Biochemist: The target is an Apea-like HEPN domain-containing protein from Gammaproteobacteria: MTASEWLDRSLNHEDPMDSFSSCWIGFNNLYNNYPSNSERSSIRNFVDANVTEGDAEEIINLHDTEIAYFMSQAVINLRNSERDTQIDINAYNESDSFIAKLKSILMIAYQVRCNLVHGGKSPSRERDVELCRYSWPFVAELVDRYA

The starting design is an 88-residue minibinder: MSPSQAVLFLVFSILSEPIDPEEREKKVQQYLKEIQELIDSTDSEEAKALLRKAKELAKEAAKAKDPEERIKIKHEIFAVRQKLKALQ

The two are predicted to dock like this:
């Protein structure tokens, strides 16, 4: 199944967690072409290879609502509760480059994706659903542009 | 820019417009006009119907203040965009 077909499939789900999960599989198909020691590095390599500074600026400007939500409260790492996305929020706010900002946003979205595997440990199911709802339009934009 | 890409961009742009009510209204009317021009220049009745749906979503986008409603509209316009793309 292609990245575009996974994006189409994500549109058929009413549950935001299912929509986001399907959309992320589409995005995973894109960054799998840039293998590395970790998925985080593969995502960064995908961005470096495909996204111009101008594209990054446009993507960020079109998703101000989603980005504000990500930056308002760190996402805890459900696998290791001593870690969270505060480092990514800080990197976003401190970055001078739209590509660097985009990478920081994607690290947060990736943490949301990782947490879905550990959903039973989540302190707030409602927050998890909202994180997926806000993550989907951003990830969908990337799949749509680069598939 | 293809009609399917154009409607996605225009609706997302409405959802991201600045707070200034006069500037926002002016840009919203510009974007609705652009969607209408796409409708008028399209020969396929199936594509026209999808573009009319996009125009209705643009009007909803212009009124949407609740973040959850704004994201729902992004979902709906993506669905329209994918259907338009499939007609190409």
């Amino acid at each position: 199944m292609t990245a575009s077909e996974w994006l189409d499939r994500s549109l058929n789900h009413e549950d935001p967690m299912d929509s986001f999960s399907s959309c992320w599989i589409g995005f995973n198909n894109l960054y799998n072409n840039y293998p590395s020691n970790s998925e985080r590095s593969s995502i960064r390599n995908f961005v470096d290879a495909n996204v111009t500074e101008g594209d990054a600026e446009e993507i960020i400007n079109l998703h101000d609502t989603e980005i504000a939500y990500f930056m308002s409260q760190a996402v805890i790492n459900l696998r290791n509760s001593e870690r969270d996305t505060q480092i990514d929020i800080n990197a976003y706010n401190e970055s001078d480059s739209f590509i660097a900002k985009l990478k920081s946003i994607l690290m947060i979205a990736y943490q949301v994706r990782c947490n879905l595997v550990h959903g039973g440990k989540s302190p707030s199911r409602e927050r998890d659903v909202e994180l997926c709802r806000y993550s989907w339009p951003f990830v969908a934009e990337l799949v749509d542009r680069y598939a | 820019m293809s009609p399917s890409q154009a409607v996605l961009f225009l609706v997302f742009s409405i959802l991201s417009e600045p707070i200034d009510p006069e500037e926002r209204e002016k840009k919203v009317q510009q974007y609705l006009k652009e969607i209408q021009e796409l409708i008028d220049s399209t020969d396929s009745e199936e594509a026209k119907a999808l573009l009319r749906k996009a125009k209705e979503l643009a009007k909803e986008a212009a009124k949407a203040k609740d973040p959850e409603e704004r994201i729902k509209i992004k979902h709906e316009i993506f669905a329209v965009r994918q259907k338009l793309k499939a007609l190409q």

Where do they meet?

Structural biologist: On a helical face of the target. Binder helix 1 rests against target L62 and H63. Binder helix 4 crosses the target's Y134, W136, P137 and A140 and reaches its L7 and L11, a largely nonpolar surface bordered by acidic E66, E141 and D144. These structures, like every shift in binding we discuss, are computed rather than measured.

Biochemist: Does the P67D variant lose affinity for the target?

Structural biologist: No, it is predicted to gain a great deal, and it becomes the incumbent, the design we build on and compare against. In binder helix 4, P67 touches target Y134. Aspartate keeps that contact and adds target T65, although binder S16 loses its hydrogen bond to the target's L62 backbone. A small polar side chain may suit these hydroxyl-bearing neighbours better than proline does.

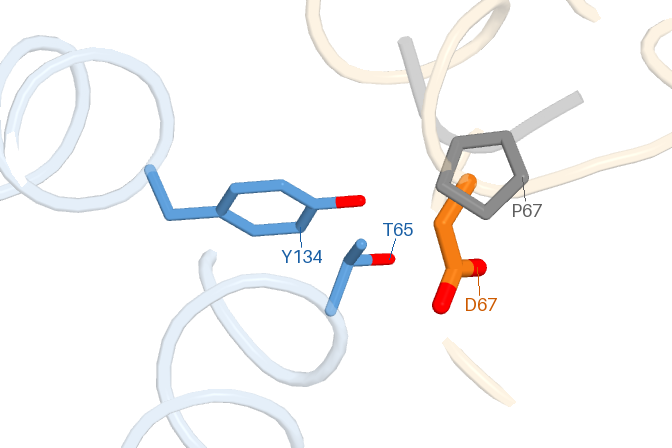
P67D beside target T65 and Y134, with the old side chain gray, the new one orange and target residues blue. Only one of the repeated predictions is pictured each time, with dashes for its possible hydrogen bonds; only those that persist from model to model count as bonds in the text.

Biochemist: With D67 in place, does F78I weaken or strengthen binding?

Structural biologist: It weakens predicted binding sharply. F78, in helix 4, lies against target W136, A140 and D144. Isoleucine keeps W136 and picks up target L11 but gives up the other two. Contacts elsewhere shift both ways, so my inference is that a short, branched side chain cannot cover what the ring covers.

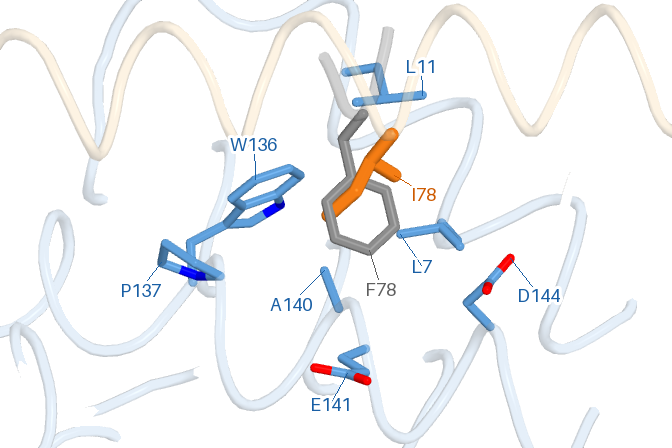
F78I among target L11, W136, A140 and D144.

Biochemist: Is R81L harmful or helpful?

Structural biologist: Very harmful, according to the prediction. R81, further along helix 4, forms a salt bridge with target D144. Leucine has no charge to offer that carboxylate, which plausibly explains the loss, but the variant cannot be placed reliably enough to describe new contacts.

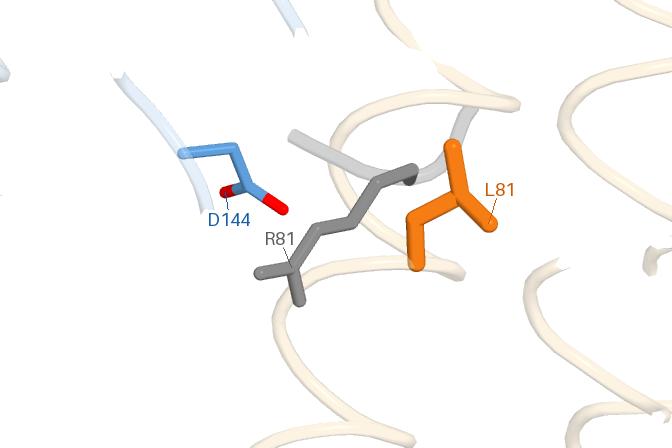
R81L beside target D144.

Biochemist: Is the F12L variant a stronger or weaker binder than the incumbent?

Structural biologist: Stronger, as modelled, so P67D/F12L is now the incumbent. Both side chains sit in helix 1 against target L62 and H63, and the differences lie around them. Binder S16 settles against L62, while binder D67 and K74 gain hydrogen bonds to target Y134 and H63, respectively. Some packing on target T65 and E66 goes. Perhaps the smaller leucine lets both helices seat more favorably.

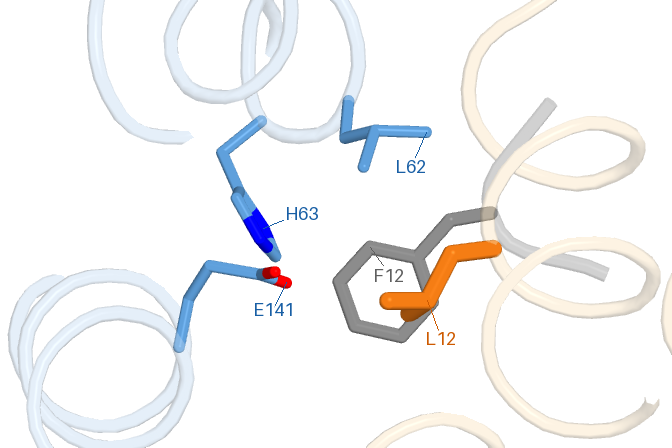
F12L with target L62, H63 and E141.

Biochemist: Is F78Y bad news for binding?

Structural biologist: Yes, predicted binding suffers. In the incumbent, F78 touches target W136, A140, E141 and D144. Tyrosine keeps most of that, reaches target L11 and trades packing on E141 for a hydrogen bond to it. That bond may not repay the cost of stripping water from the hydroxyl.

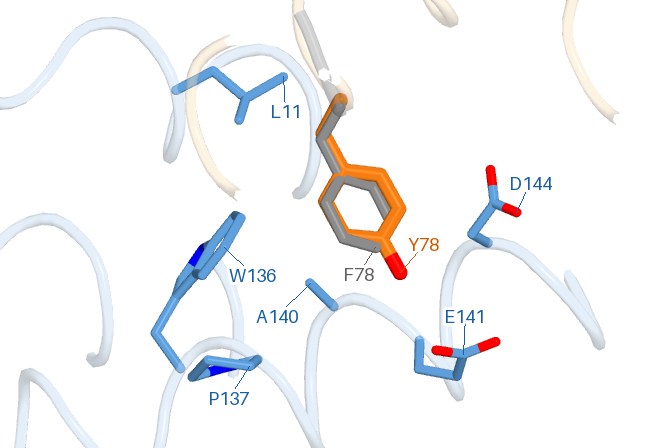
F78Y among target L11, W136, A140, E141 and D144.

Biochemist: Does the L12H variant lose affinity?

Structural biologist: Yes, the computed loss is large. L12 nestles against target L62 and H63, whereas the histidine variant has no dependable bound arrangement. A polar ring is probably a poor partner for the greasy side chain of L62.

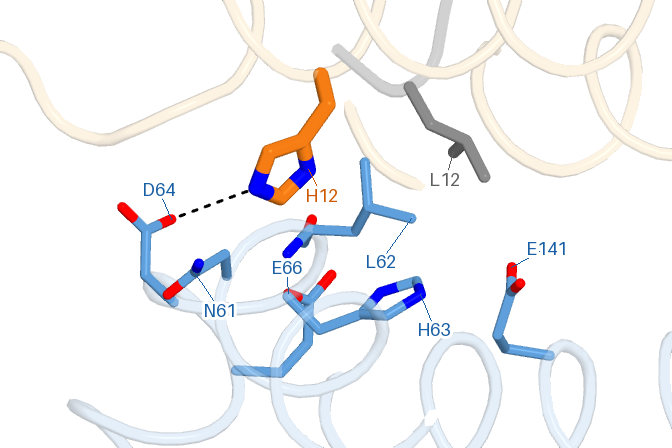
L12H near target N61, L62, H63 and D64.

Biochemist: Does I71A weaken or strengthen binding?

Structural biologist: It is predicted to weaken it greatly. I71 extends from helix 4 onto target R133, Y134 and P137. Where the alanine variant would sit is uncertain, but a lone methyl group presumably leaves much of that surface uncovered.

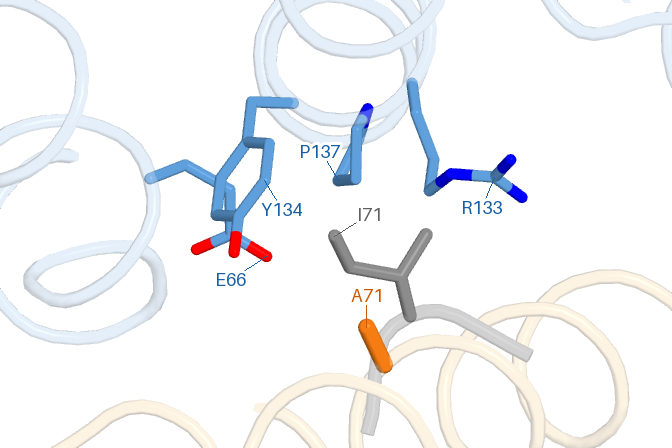
I71A laid onto the incumbent's pose, with target E66, R133, Y134 and P137.

Biochemist: Is F78R harmful or helpful?

Structural biologist: Severely harmful, the modelling suggests. The phenyl ring lying on target W136 and A140 gives way to a flexible, charged chain, and no trustworthy placement emerges. Target E141 and D144 might seem to invite a positive charge, but covering the nonpolar patch beside them appears to matter more.

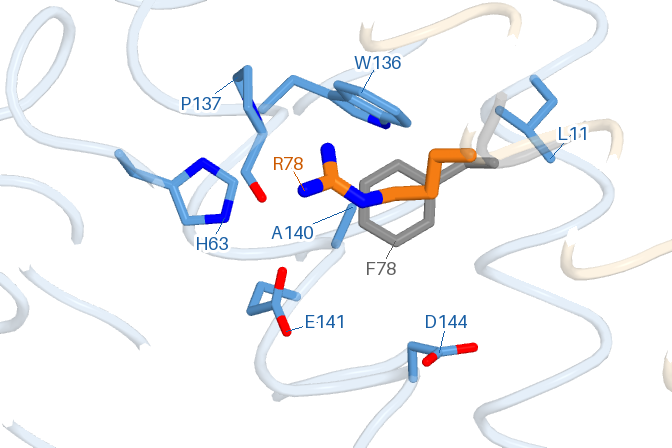
F78R laid onto the incumbent's pose, with target W136, A140, E141 and D144.

Biochemist: Is the F9S variant stronger or weaker than the incumbent?

Structural biologist: Much weaker, by prediction. F9, in helix 1, leans on target E58 and L62. Serine makes no lasting contact with the target, and binder L12 also loses touch with target H63. The ring likely both covers L62 and helps hold this helix in position.

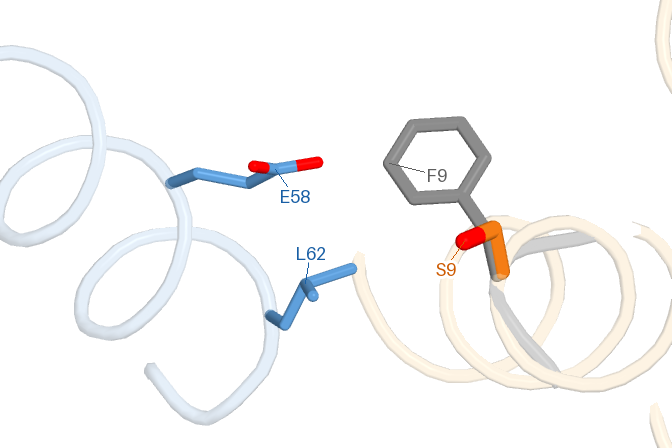
F9S beside target E58 and L62.

Biochemist: Is L8Y bad news for binding?

Structural biologist: Yes, computed binding suffers badly. L8, in helix 1, only grazes target D144. Tyrosine presses against target E141 and hydrogen-bonds to it, while binder F78 reaches target L7 and binder K85 forms a salt bridge with D144. However, binder L12, S16 and I71 lose their packing on target H63, L62 and P137, respectively. The bulkier residue may nudge the binder out of a better fit.

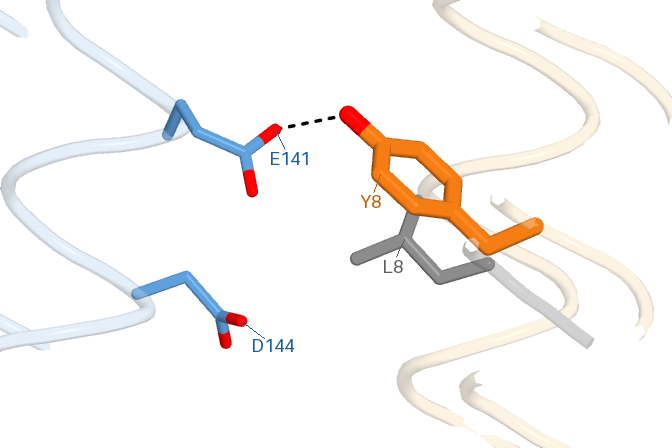
L8Y beside target E141 and D144.

Biochemist: Does the F78E variant lose affinity for the target?

Structural biologist: Yes, a great deal of predicted affinity is lost. Its bound position is unresolved, so I can only reason from the site F78 occupies. Glutamate would cover target W136 and A140 poorly and bring a negative charge close to target E141 and D144.

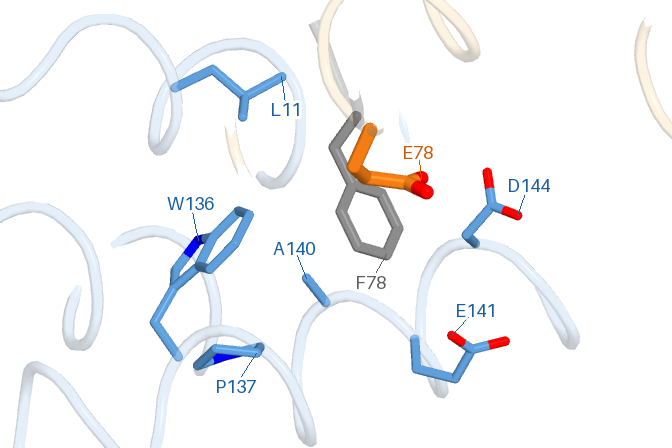
F78E laid onto the incumbent's pose, with target W136, A140, E141 and D144.

Biochemist: Does K85T weaken or strengthen binding?

Structural biologist: It weakens it in the model. K85, near the end of helix 4, just brushes target S4, and threonine finds no consistent partner. So faint a contact hardly explains the result, though threonine's lower preference for helices or the lost positive charge could contribute.

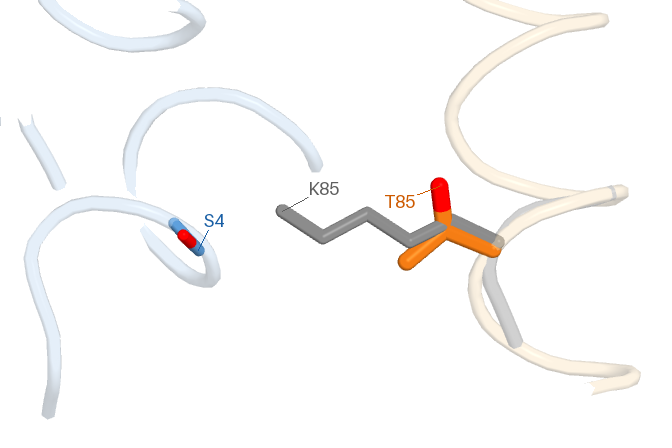
K85T near target S4.

Biochemist: Is F78L harmful or helpful?

Structural biologist: Harmful, going by the prediction. Leucine retains the ring's contacts with target W136 and D144 but swaps target A140 and E141 for L7 and L11. Binder L12 also slips off target H63. Being hydrophobic seems insufficient here, and the flat ring's shape probably counts too.

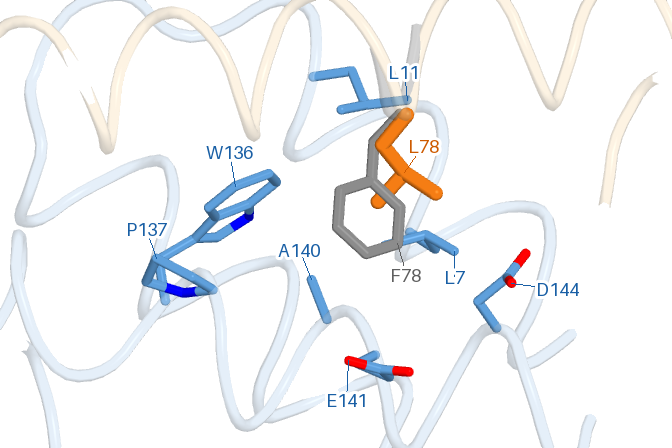
F78L among target L7, L11, W136, A140, E141 and D144.

Biochemist: Is the I71V variant a stronger or weaker binder than the incumbent?

Structural biologist: Weaker, as computed. Valine still meets target Y134 and P137 but no longer reaches R133, and binder D67 loses its hydrogen bond to Y134. Together with alanine's larger drop, this suggests that the penalty grows as the side chain shrinks.

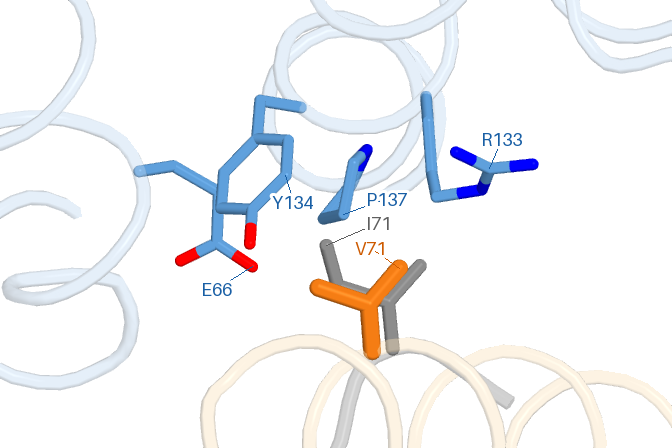
I71V with target E66, R133, Y134 and P137.

Biochemist: Is Q82H bad news for binding?

Structural biologist: Yes, binding is expected to fall. Q82, in helix 4, rests on target L11. Histidine moves to target L7 and hydrogen-bonds to target D8 and D144. Those contacts don't account for the decline, although hydrogen bonds near water often add little.

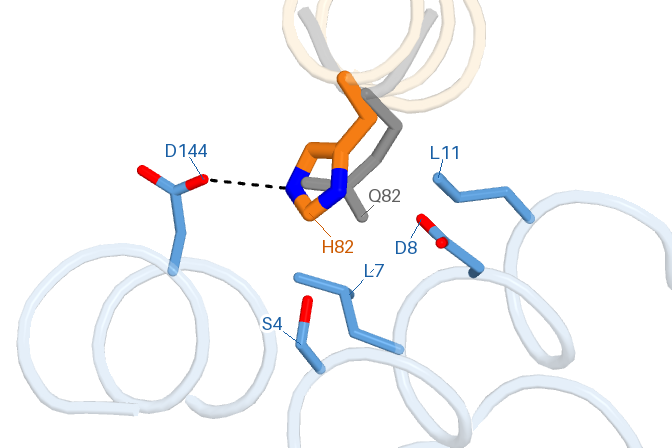
Q82H among target L7, D8, L11 and D144.

Biochemist: Does the R81K variant lose affinity?

Structural biologist: No, predicted affinity is about the same, and the incumbent keeps R81. Lysine preserves both the packing and the salt bridge with target D144, and binder Q82 adds a hydrogen bond to target D8. Set beside the leucine result, this points to positive charge as the useful feature.

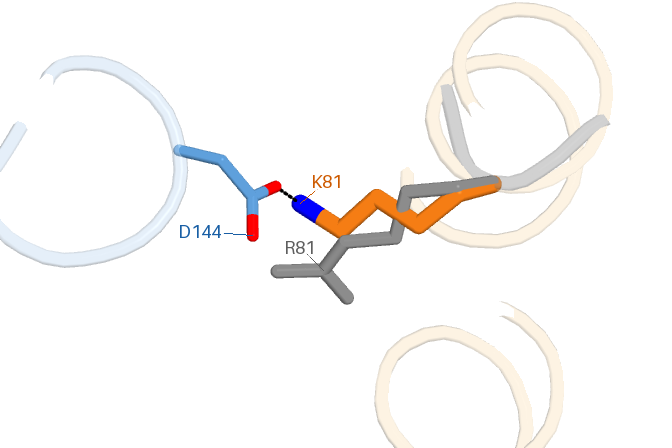
R81K beside target D144.

Biochemist: Does L12I weaken or strengthen binding?

Structural biologist: It weakens modelled binding. Isoleucine touches target L62 and H63 just as leucine does, so the contacts offer no explanation. Branching closer to the backbone may simply fit this spot less comfortably.

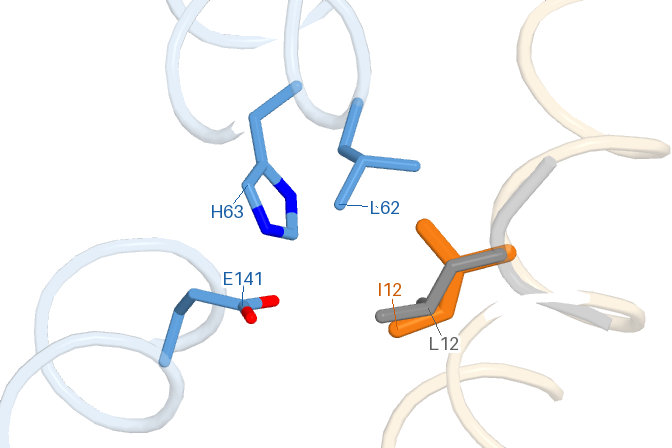
L12I with target L62, H63 and E141.

Biochemist: Is H75F harmful or helpful?

Structural biologist: Neither, apparently: predicted binding holds about steady, and the mutation is not kept. H75, in helix 4, lies against target W136. Phenylalanine keeps that contact and adds target L11 and S19, while binder A79 also meets L11. Either ring seems adequate, and the broader contact brings no clear benefit.

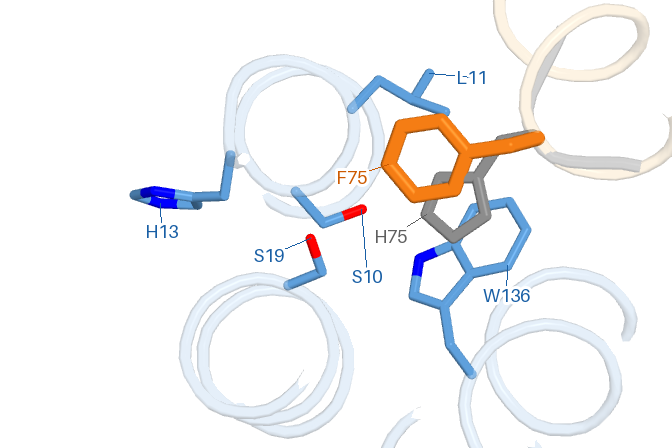
H75F among target L11, S19 and W136.

Biochemist: Which design comes out best overall?

Structural biologist: P67D/F12L, which has a confidently modelled interface and is predicted to bind far better than the start: MSPSQAVLFLVLSILSEPIDPEEREKKVQQYLKEIQELIDSTDSEEAKALLRKAKELAKEAAKAKDDEERIKIKHEIFAVRQKLKALQ

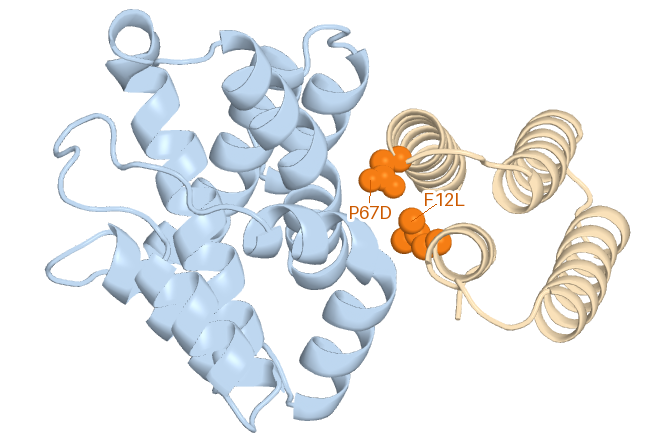
The whole final complex, with the target pale blue, the binder pale orange and the mutated side chains D67 and L12 as orange spheres.

Biochemist: So what does this target want from a binder?

Structural biologist: The predictions favor closely fitted nonpolar side chains on two helices. On binder helix 4, that means phenylalanine at 78 over target W136 and A140, and isoleucine at 71 across target R133, Y134 and P137. On helix 1, it means phenylalanine at 9 and leucine at 12 around target L62.

Around that core, they favor aspartate at binder position 67, beside target T65 and Y134, and arginine or lysine at 81, facing target D144. Binder position 75 accepts histidine or phenylalanine. Binder K74 bonds to the target's L62 backbone, H63 and E66, though no variant tests its worth.

They argue against charge at binder position 78, shrinking 71, serine at 9, histidine or isoleucine at 12, leucine at 81 and threonine at 85. They also caution against choosing a mutation just for a new hydrogen bond: tyrosine at 8 or 78 and histidine at 82 all bond to the target's acidic residues, yet all lower predicted binding.